An arginine that touches both helices of the binder stands out on the target, DNA recombination-mediator protein A from Micromonosporaceae. It belongs to a largely helical surface crowded with other arginines, which a 75-residue minibinder meets with many acidic side chains. All structures and binding effects described here are predicted by computation, and none has been measured.

The target sequence is: MSKRVVRVGVTGHVRLTRGSARPIYRALVDVLRAQQQHGVLHGVTCLADGADKLFARAVRDLAGTFDVVLPEPPGGARDIRRLLRRARWVLRMPAHPRPEARYAAASAEMLRQCDLLIAVWDGNPDGIHGGTAHTVARAREMGVPVRVIWPPKAKRRGHQVGGGSASHSILVPAVAASTSG

The starting binder is: MSEDERQENAIEDERQFQRYATVLAQRAADLAEILEELAAAEGREDRLDILEEIDLEIFGMDRSVRVLEEIAERM

A model of the two together, with the target as the first chain:
Amino acid sequence: MSKRVVRVGVTGHVRLTRGSARPIYRALVDVLRAQQQHGVLHGVTCLADGADKLFARAVRDLAGTFDVVLPEPPGGARDIRRLLRRARWVLRMPAHPRPEARYAAASAEMLRQCDLLIAVWDGNPDGIHGGTAHTVARAREMGVPVRVIWPPKAKRRGHQVGGGSASHSILVPAVAASTSG
Amino acid sequence: MSEDERQENAIEDERQFQRYATVLAQRAADLAEILEELAAAEGREDRLDILEEIDLEIFGMDRSVRVLEEIAERM
């Protein structure tokens, strides 16, 4: 008798420090391995920068499959293109004049396809439409279980004291990236 | 455990071994591309970003080998 498929989505921060990658990847692998005990692993991601890339790598490394829900055409980043080559299926969202609407729609589509959402998230409930906090809230409203990870060494990039923090200046790119799942 | 369950487990172990071996081969091909990018990279930040990608690939490959060992030992 065939094992069932366990479908896992991801949301999470886009701007992560270099020192964050390995601890977050390890935490992702641990959660995903636990899911593999329940069935064949299948990931769903919007393949944003940051957390989404680490998720896609972790699913691939566990010999799972993953689909990508793209809110817009992929950029020229070589690591994103390499991960896209490994996707089982790529769904391109319909055009929309407002970027945040495209990212929110992509996240909603990802949530409809998953049994569990992993959130790579520092827990801050404040955020913009389509961001990590927003996607977690949507998952909870839809009854999709959420597993939050934020290892002790994880840090978001661009948090500077008094030095013109980039947190609000990257909101549009971060929104685009954190709607990924 | 029934004989049918033992046979199903052995078939699944063989499938998993082949999946992880395929992943490892794909990782090696990807790593070769990344190393060429490193050799061509000229900026400090660009090099550090590529080195982080390499670190993650190597870390994942090491993990894949350990999983293959575990499967082989129970086959």
């Amino acid at each position: 008798m065939s094992k069932r498929v366990v479908r896992v989505g991801v949301t999470g921060h886009v701007r992560l420090t270099r020192g964050s990658a390995r601890p977050i990847y390890r935490a992702l692998v641990d959660v995903l391995r636990a899911q593999q005990q329940h069935g064949v692993l299948h990931g769903v991601t919007c393949l944003a920068d940051g957390a989404d890339k680490l998720f896609a790598r972790a699913v691939r490394d566990l010999a799972g499959t993953f689909d990508v829900v793209l809110p817009e055409p992929p950029g020229g980043a070589r690591d994103i293109r390499r991960l896209l080559r490994r996707a089982r299926w790529v769904l391109r969202m319909p055009a929309h004049p407002r970027p945040e609407a495209r990212y929110a729609a992509a996240s909603a589509e990802m949530l409809r396809q998953c049994d569990l959402l992993i959130a790579v998230w520092d827990g801050n409930p404040d955020g913009i439409h389509g961001g990590t906090a927003h996607t977690v809230a949507r998952a909870r409203e839809m009854g999709v279980p959420v597993r939050v990870i934020w290892p002790p060494k994880a840090k978001r990039r661009g948090h500077q004291v008094g030095g013109g923090s980039a947190s609000h200046s990257i909101l549009v790119p971060a929104v685009a990236a954190s709607t990924s799942g | 455990m029934s004989e049918d369950e033992r046979q199903e487990n052995a078939i699944e172990d063989e499938r998993q071994f082949q999946r992880y071996a395929t992943v490892l081969a794909q990782r090696a091909a990807d790593l070769a591309e990344i190393l060429e990018e490193l050799a061509a990279a000229e900026g400090r930040e660009d090099r550090l970003d590529i080195l982080e990608e390499i670190d993650l690939e190597i870390f994942g490959m090491d993990r894949s080998v350990r999983v293959l060992e575990e499967i082989a030992e129970r086959m």

That arginine is the target's Arg82, which forms salt bridges with Glu33 and Glu37 on the binder's first helix and Glu53 on its second. The second helix also lies across a less polar stretch of the target that includes Ala21, Tyr25 and Val29. Each mutant is built on, and compared with, the best design so far, called the template.

The replacement R63L ranks better than the starting design. In the binder's second helix, Arg63 packs against the target's Val29 but holds its positive charge close to the target's Arg33. Leucine keeps the valine contact without the charge, which probably relieves a repulsion. Elsewhere, the binder's Glu70 gains a salt bridge to Arg33, while its Tyr20 and Ser64 form hydrogen bonds to the target's Gln36 and Asp61 backbone, respectively. This mutant becomes the template.

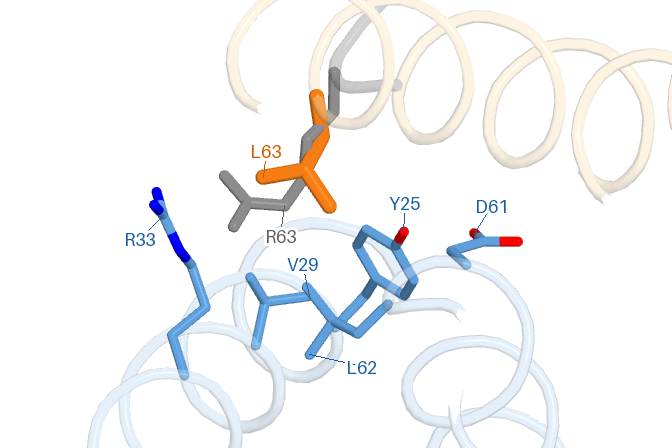
R63L near the target's Tyr25, Val29, Arg33, Asp61 and Leu62, with the old side chain in gray, the new one in orange and target residues in blue. These views use one predicted model apiece and draw its polar contacts as dashes; the description keeps to bonds found in a majority of the models.

Together, D49W and G60I are predicted to weaken binding greatly. Both lie in the second helix. Asp49 forms a salt bridge with the target's Arg18, whereas tryptophan finds no lasting contact. Gly60 only grazes the target's Tyr25 and Asp61, and isoleucine presses against both as well as Arg57. The binder's Tyr20 also loses its hold on the target's Gln36, Leu62 and Ala63. The lost charge pair, crowding where the helix runs close to the target, or both could be responsible. The template stays as it is.

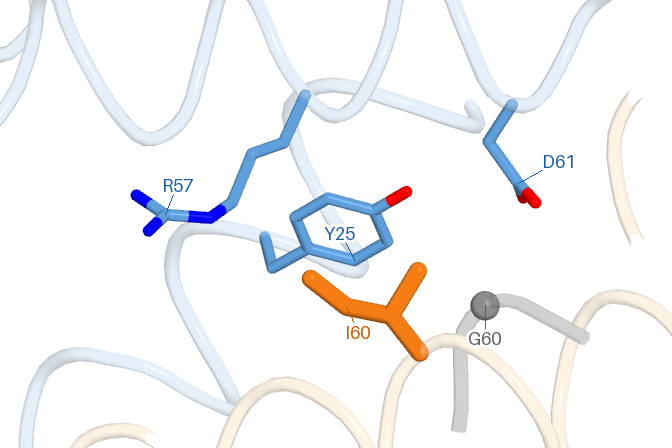
G60I among the target's Tyr25, Arg57 and Asp61.

A mutant carrying D30Q and E53D ranks worse. On the first helix, Asp30 pairs with the target's Arg85 and Arg86; neutral glutamine loses both salt bridges and only rests against Arg82. At binder position 53, aspartate preserves the glutamate's bridges to the target's Arg57 and Arg82, but its charge lies near the target's Asp79. The binder's Glu33 also lets go of Arg85. Weaker charge matching is a plausible cause, though the two replacements cannot be judged separately, and neither is kept.

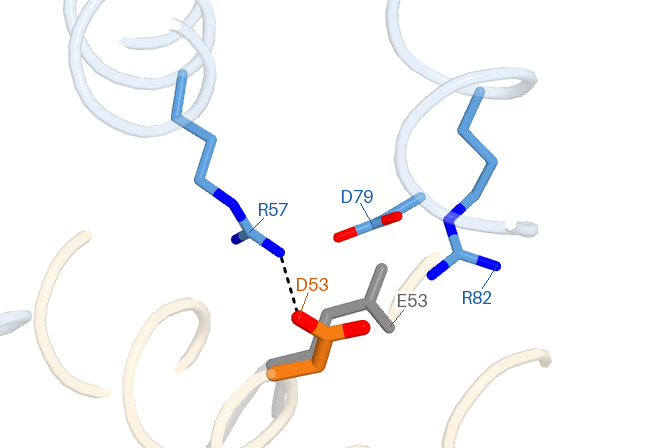
E53D beside the target's Arg57, Asp79 and Arg82.

With I34V, the ranking is essentially unchanged. Ile34, in the first helix, leans on the target's Arg82, and valine does the same with one carbon fewer. That carbon apparently contributes little, and the template retains isoleucine.

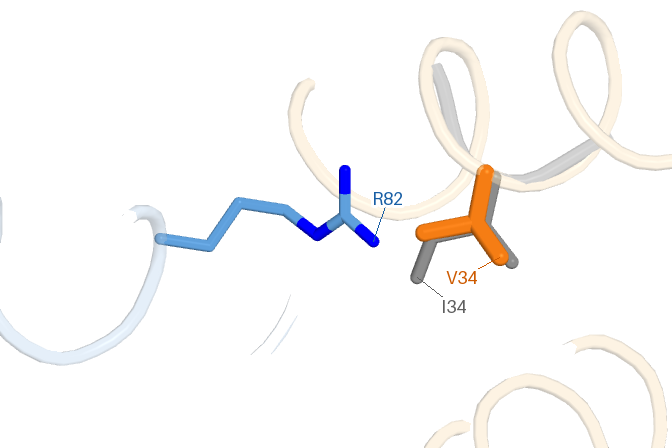
I34V next to the target's Arg82.

The charge reversal E8R leaves predicted binding about where it is. Near the start of the first helix, neither glutamate nor arginine makes a stable contact with the target, which probably explains the tolerance. The hydrogen bond from the binder's Tyr20 to the target's Gln36 disappears without evident cost. The replacement is set aside.

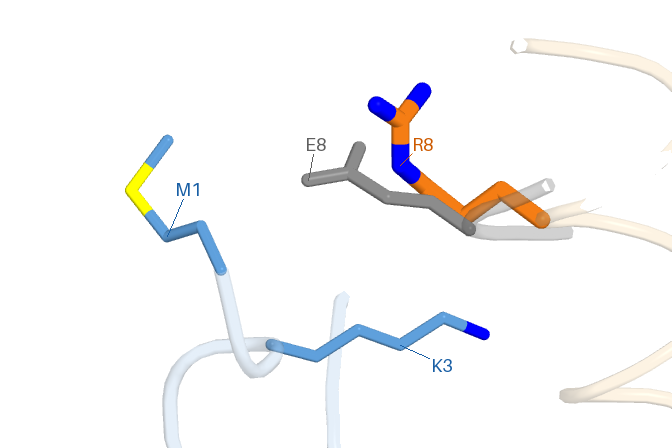
E8R with the target's Met1 and Lys3.

Combining I34Q with V67W gives a mutant that ranks level with the template. Gln34 lies against the target's Arg82, just as isoleucine does. Toward the end of the second helix, Val67 scarcely reaches the target's Arg33, while tryptophan spreads over Val29, Arg33 and Leu62. New salt bridges appear elsewhere, but the binder's Tyr20 and Ser64 lose their hydrogen bonds to the target's backbone. Gains and losses may cancel, and the larger contact surface earns the pair no place in the template.

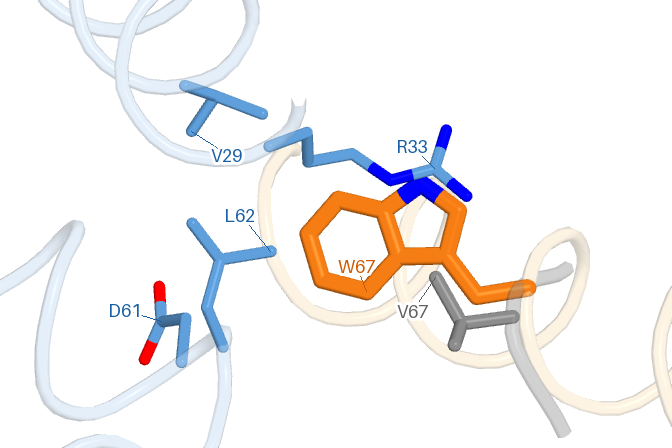
V67W near the target's Val29, Arg33, Asp61 and Leu62.

The pair E53Q and E70Y is predicted to weaken binding. Glutamine at binder position 53 offers a hydrogen bond to the target's Arg82 in place of salt bridges to Arg57 and Arg82. Farther along the same helix, Glu70 pairs with the target's Arg33, but tyrosine has no steady partner. Each replacement takes a negative charge away from an arginine, a likely reason for the decline, though their shares are unknown. Both glutamates stay in the template.

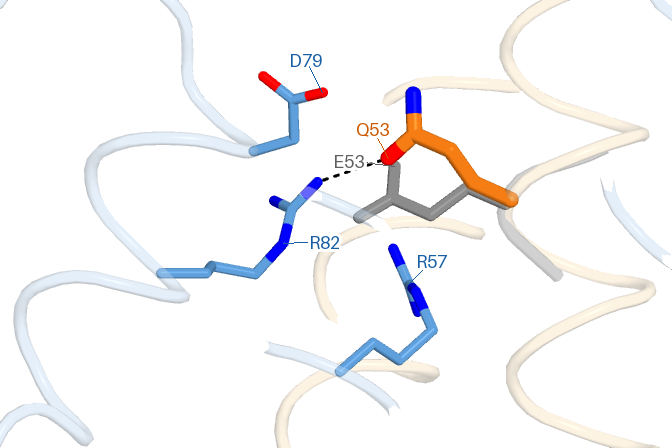
E53Q with the target's Arg57, Asp79 and Arg82.

When L48M is joined by L63R, the design ranks worse. Methionine at binder position 48 packs against the target's Arg18 much as leucine does. Arg63 still touches the target's Val29 but again brings a positive charge close to Arg33. Since the opposite replacement helps on its own, the returning arginine is the likelier cause, although methionine may contribute. The template keeps both leucines.

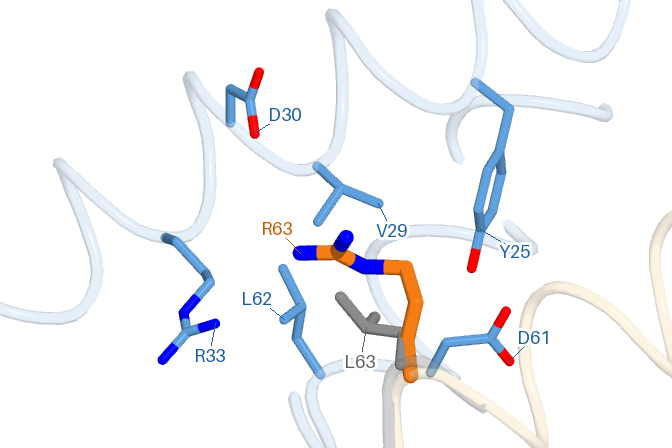
L63R near the target's Tyr25, Val29, Asp30, Arg33, Asp61 and Leu62.

E45D makes no appreciable difference to the ranking. Early in the second helix, Glu45 forms a salt bridge with the target's Arg18, which the shorter aspartate hardly reaches. This bridge seems dispensable, perhaps because the binder's Asp49 pairs with the same arginine. The template is unaltered.

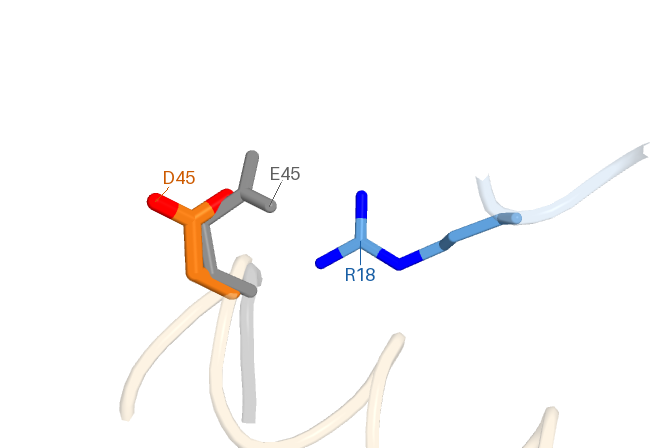
E45D by the target's Arg18.

For the mutant with E53R and F59V, predicted binding weakens. Arginine at binder position 53 still packs against the target's Asp79, but loses the bridges to Arg57 and Arg82 and sets a like charge beside the latter. Phe59, on the same helix, covers the target's Arg22, Tyr25 and Arg26, of which valine misses Arg26. The charge reversal is the more obvious suspect: mutants that shorten, neutralize or reverse Glu53 all rank worse, although each carries another replacement too. This pair is discarded.

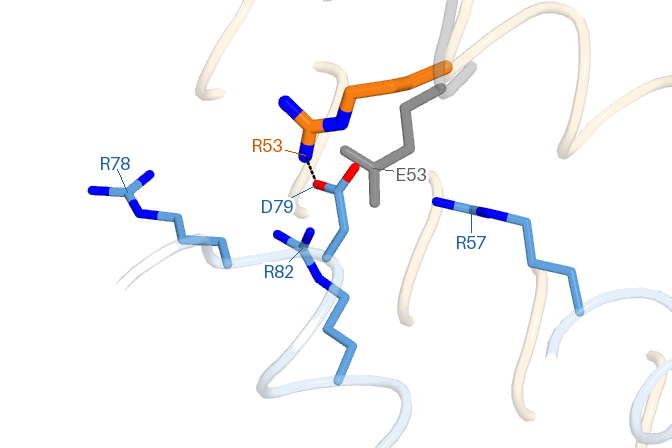
E53R among the target's Arg57, Arg78, Asp79 and Arg82.

R27M ranks about the same as the template. The first helix's Arg27 has mixed surroundings, forming a salt bridge with the target's Asp61 while lying against the like-charged Arg60. Methionine simply packs on Asp61. Removing an attraction and a repulsion together may leave little net effect, and the replacement is not adopted.

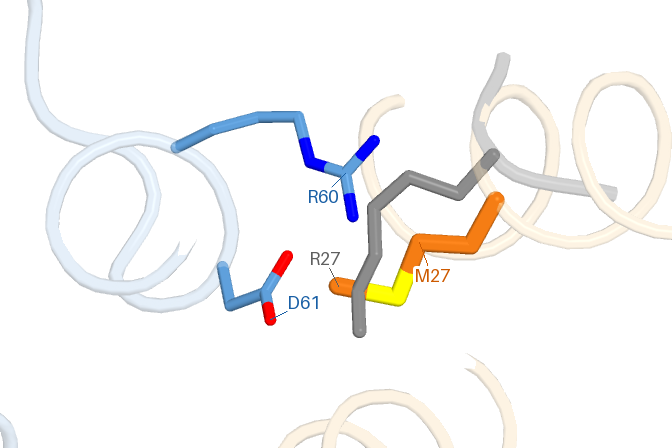
R27M beside the target's Arg60 and Asp61.

Under I34P, predicted binding holds roughly steady. Proline touches the target's Arg82 as isoleucine does. Around it the contacts shuffle, with the binder's Asp46 and Glu52 gaining salt bridges to the target's Arg78 and Arg18, and its Val23 moving from Arg60 to Asp61. Proline usually disrupts a helix, and the contacts do not explain why it is tolerated here. It is not carried forward.

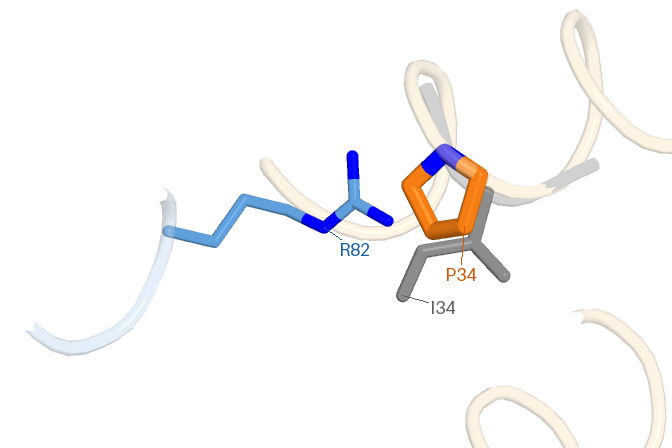
I34P against the target's Arg82.

The double replacement R27K and I34L ranks neither better nor worse. Lys27 maintains the salt bridge to the target's Asp61 without the close approach to Arg60, and Leu34 preserves the packing on Arg82. The lack of any benefit suggests that the repulsion at binder position 27 is mild, while position 34 again appears permissive. The template stands.

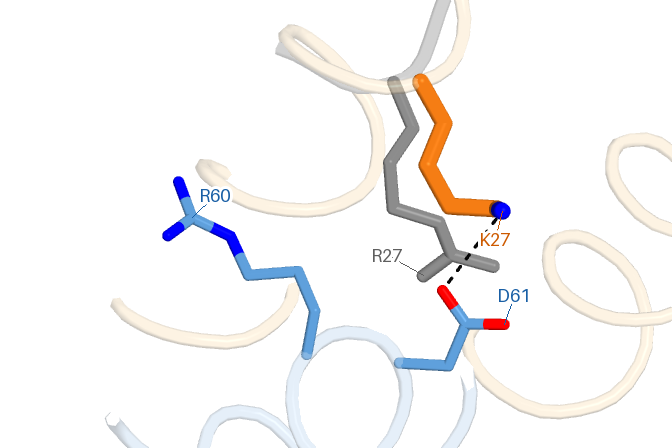
R27K with the target's Arg60 and Asp61.

Introducing E52Q and F59A is predicted to strengthen binding. In the template, Glu52 packs against the target's Arg18 and Ala21 without forming a salt bridge. Glutamine keeps that packing and adds a hydrogen bond to the Arg18 backbone, plausibly because its amide can act as a donor. Ala59 still touches the target's Arg22 and Tyr25 but gives up Arg26, and the binder's Leu63 now also reaches the target's Asp61. The new bond may help, or the smaller side chain may let the second helix settle more comfortably; no mutant separates the two. Both replacements enter the template.

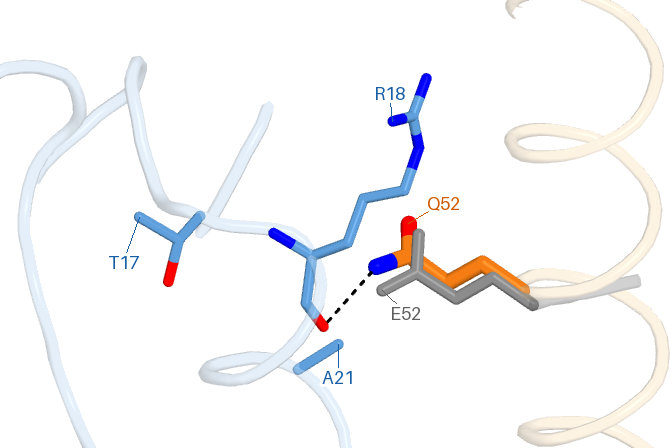
E52Q near the target's Thr17, Arg18 and Ala21.

On this template, E33L leaves the ranking much the same. The first helix's Glu33 bridges the target's Arg82 and Arg85, whereas leucine makes no persistent contact, and the binder's Asp30 loses its own bridge to Arg85 as well. The contacts do not account for so little effect, although exposed salt bridges often contribute less than their appearance suggests. Glutamate is retained.

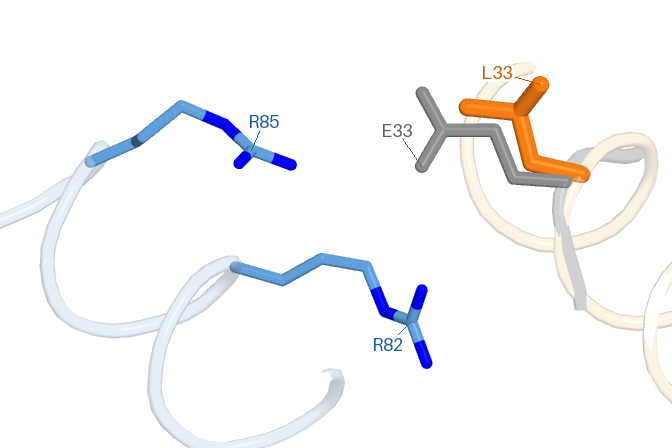
E33L with the target's Arg82 and Arg85.

The best design overall carries E52Q, F59A and R63L, all in the second helix. It ranks far better than the starting binder, and its interface is predicted with confidence.

Its sequence is: MSEDERQENAIEDERQFQRYATVLAQRAADLAEILEELAAAEGREDRLDILQEIDLEIAGMDLSVRVLEEIAERM

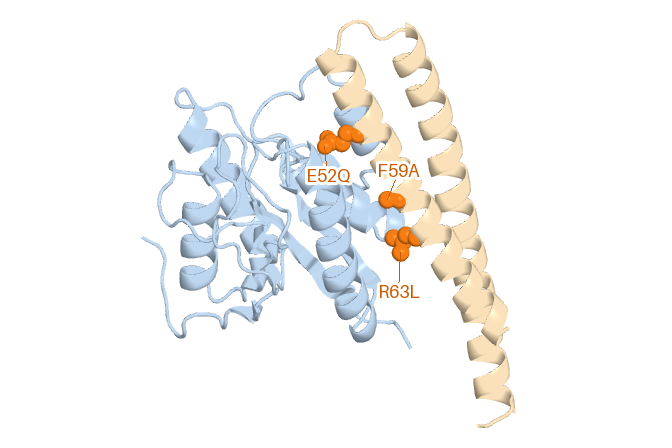
The final complex, with the target in pale blue, the binder in pale orange and the side chains that differ from the start as orange spheres.

Against this target, the predictions favor a binder that meets the arginines with well-placed acids. Glu53, facing the target's Arg57 and Arg82, has the most consistent support. Asp30 toward Arg85 and Arg86, Asp49 toward Arg18 and Glu70 toward Arg33 also look worth keeping, though all this evidence comes from paired replacements. The binder's Glu37, Asp55 and Glu57 form further salt bridges, and its Leu56 nestles against the target's Ala21, Tyr25 and Leu54, but these go untested.

Along the second helix, the clearest predicted preference is for an uncharged, nonpolar side chain at position 63, against the target's Val29. Glutamine at 52, bonded to the target's backbone, is favored in combination with a small alanine at 59. Binder positions 8, 27, 33, 34 and 45 tolerate the replacements tried. The predictions argue against positive charge facing the target's Arg33 or Arg82, and against trading Asp49 and Gly60 together for bulky side chains.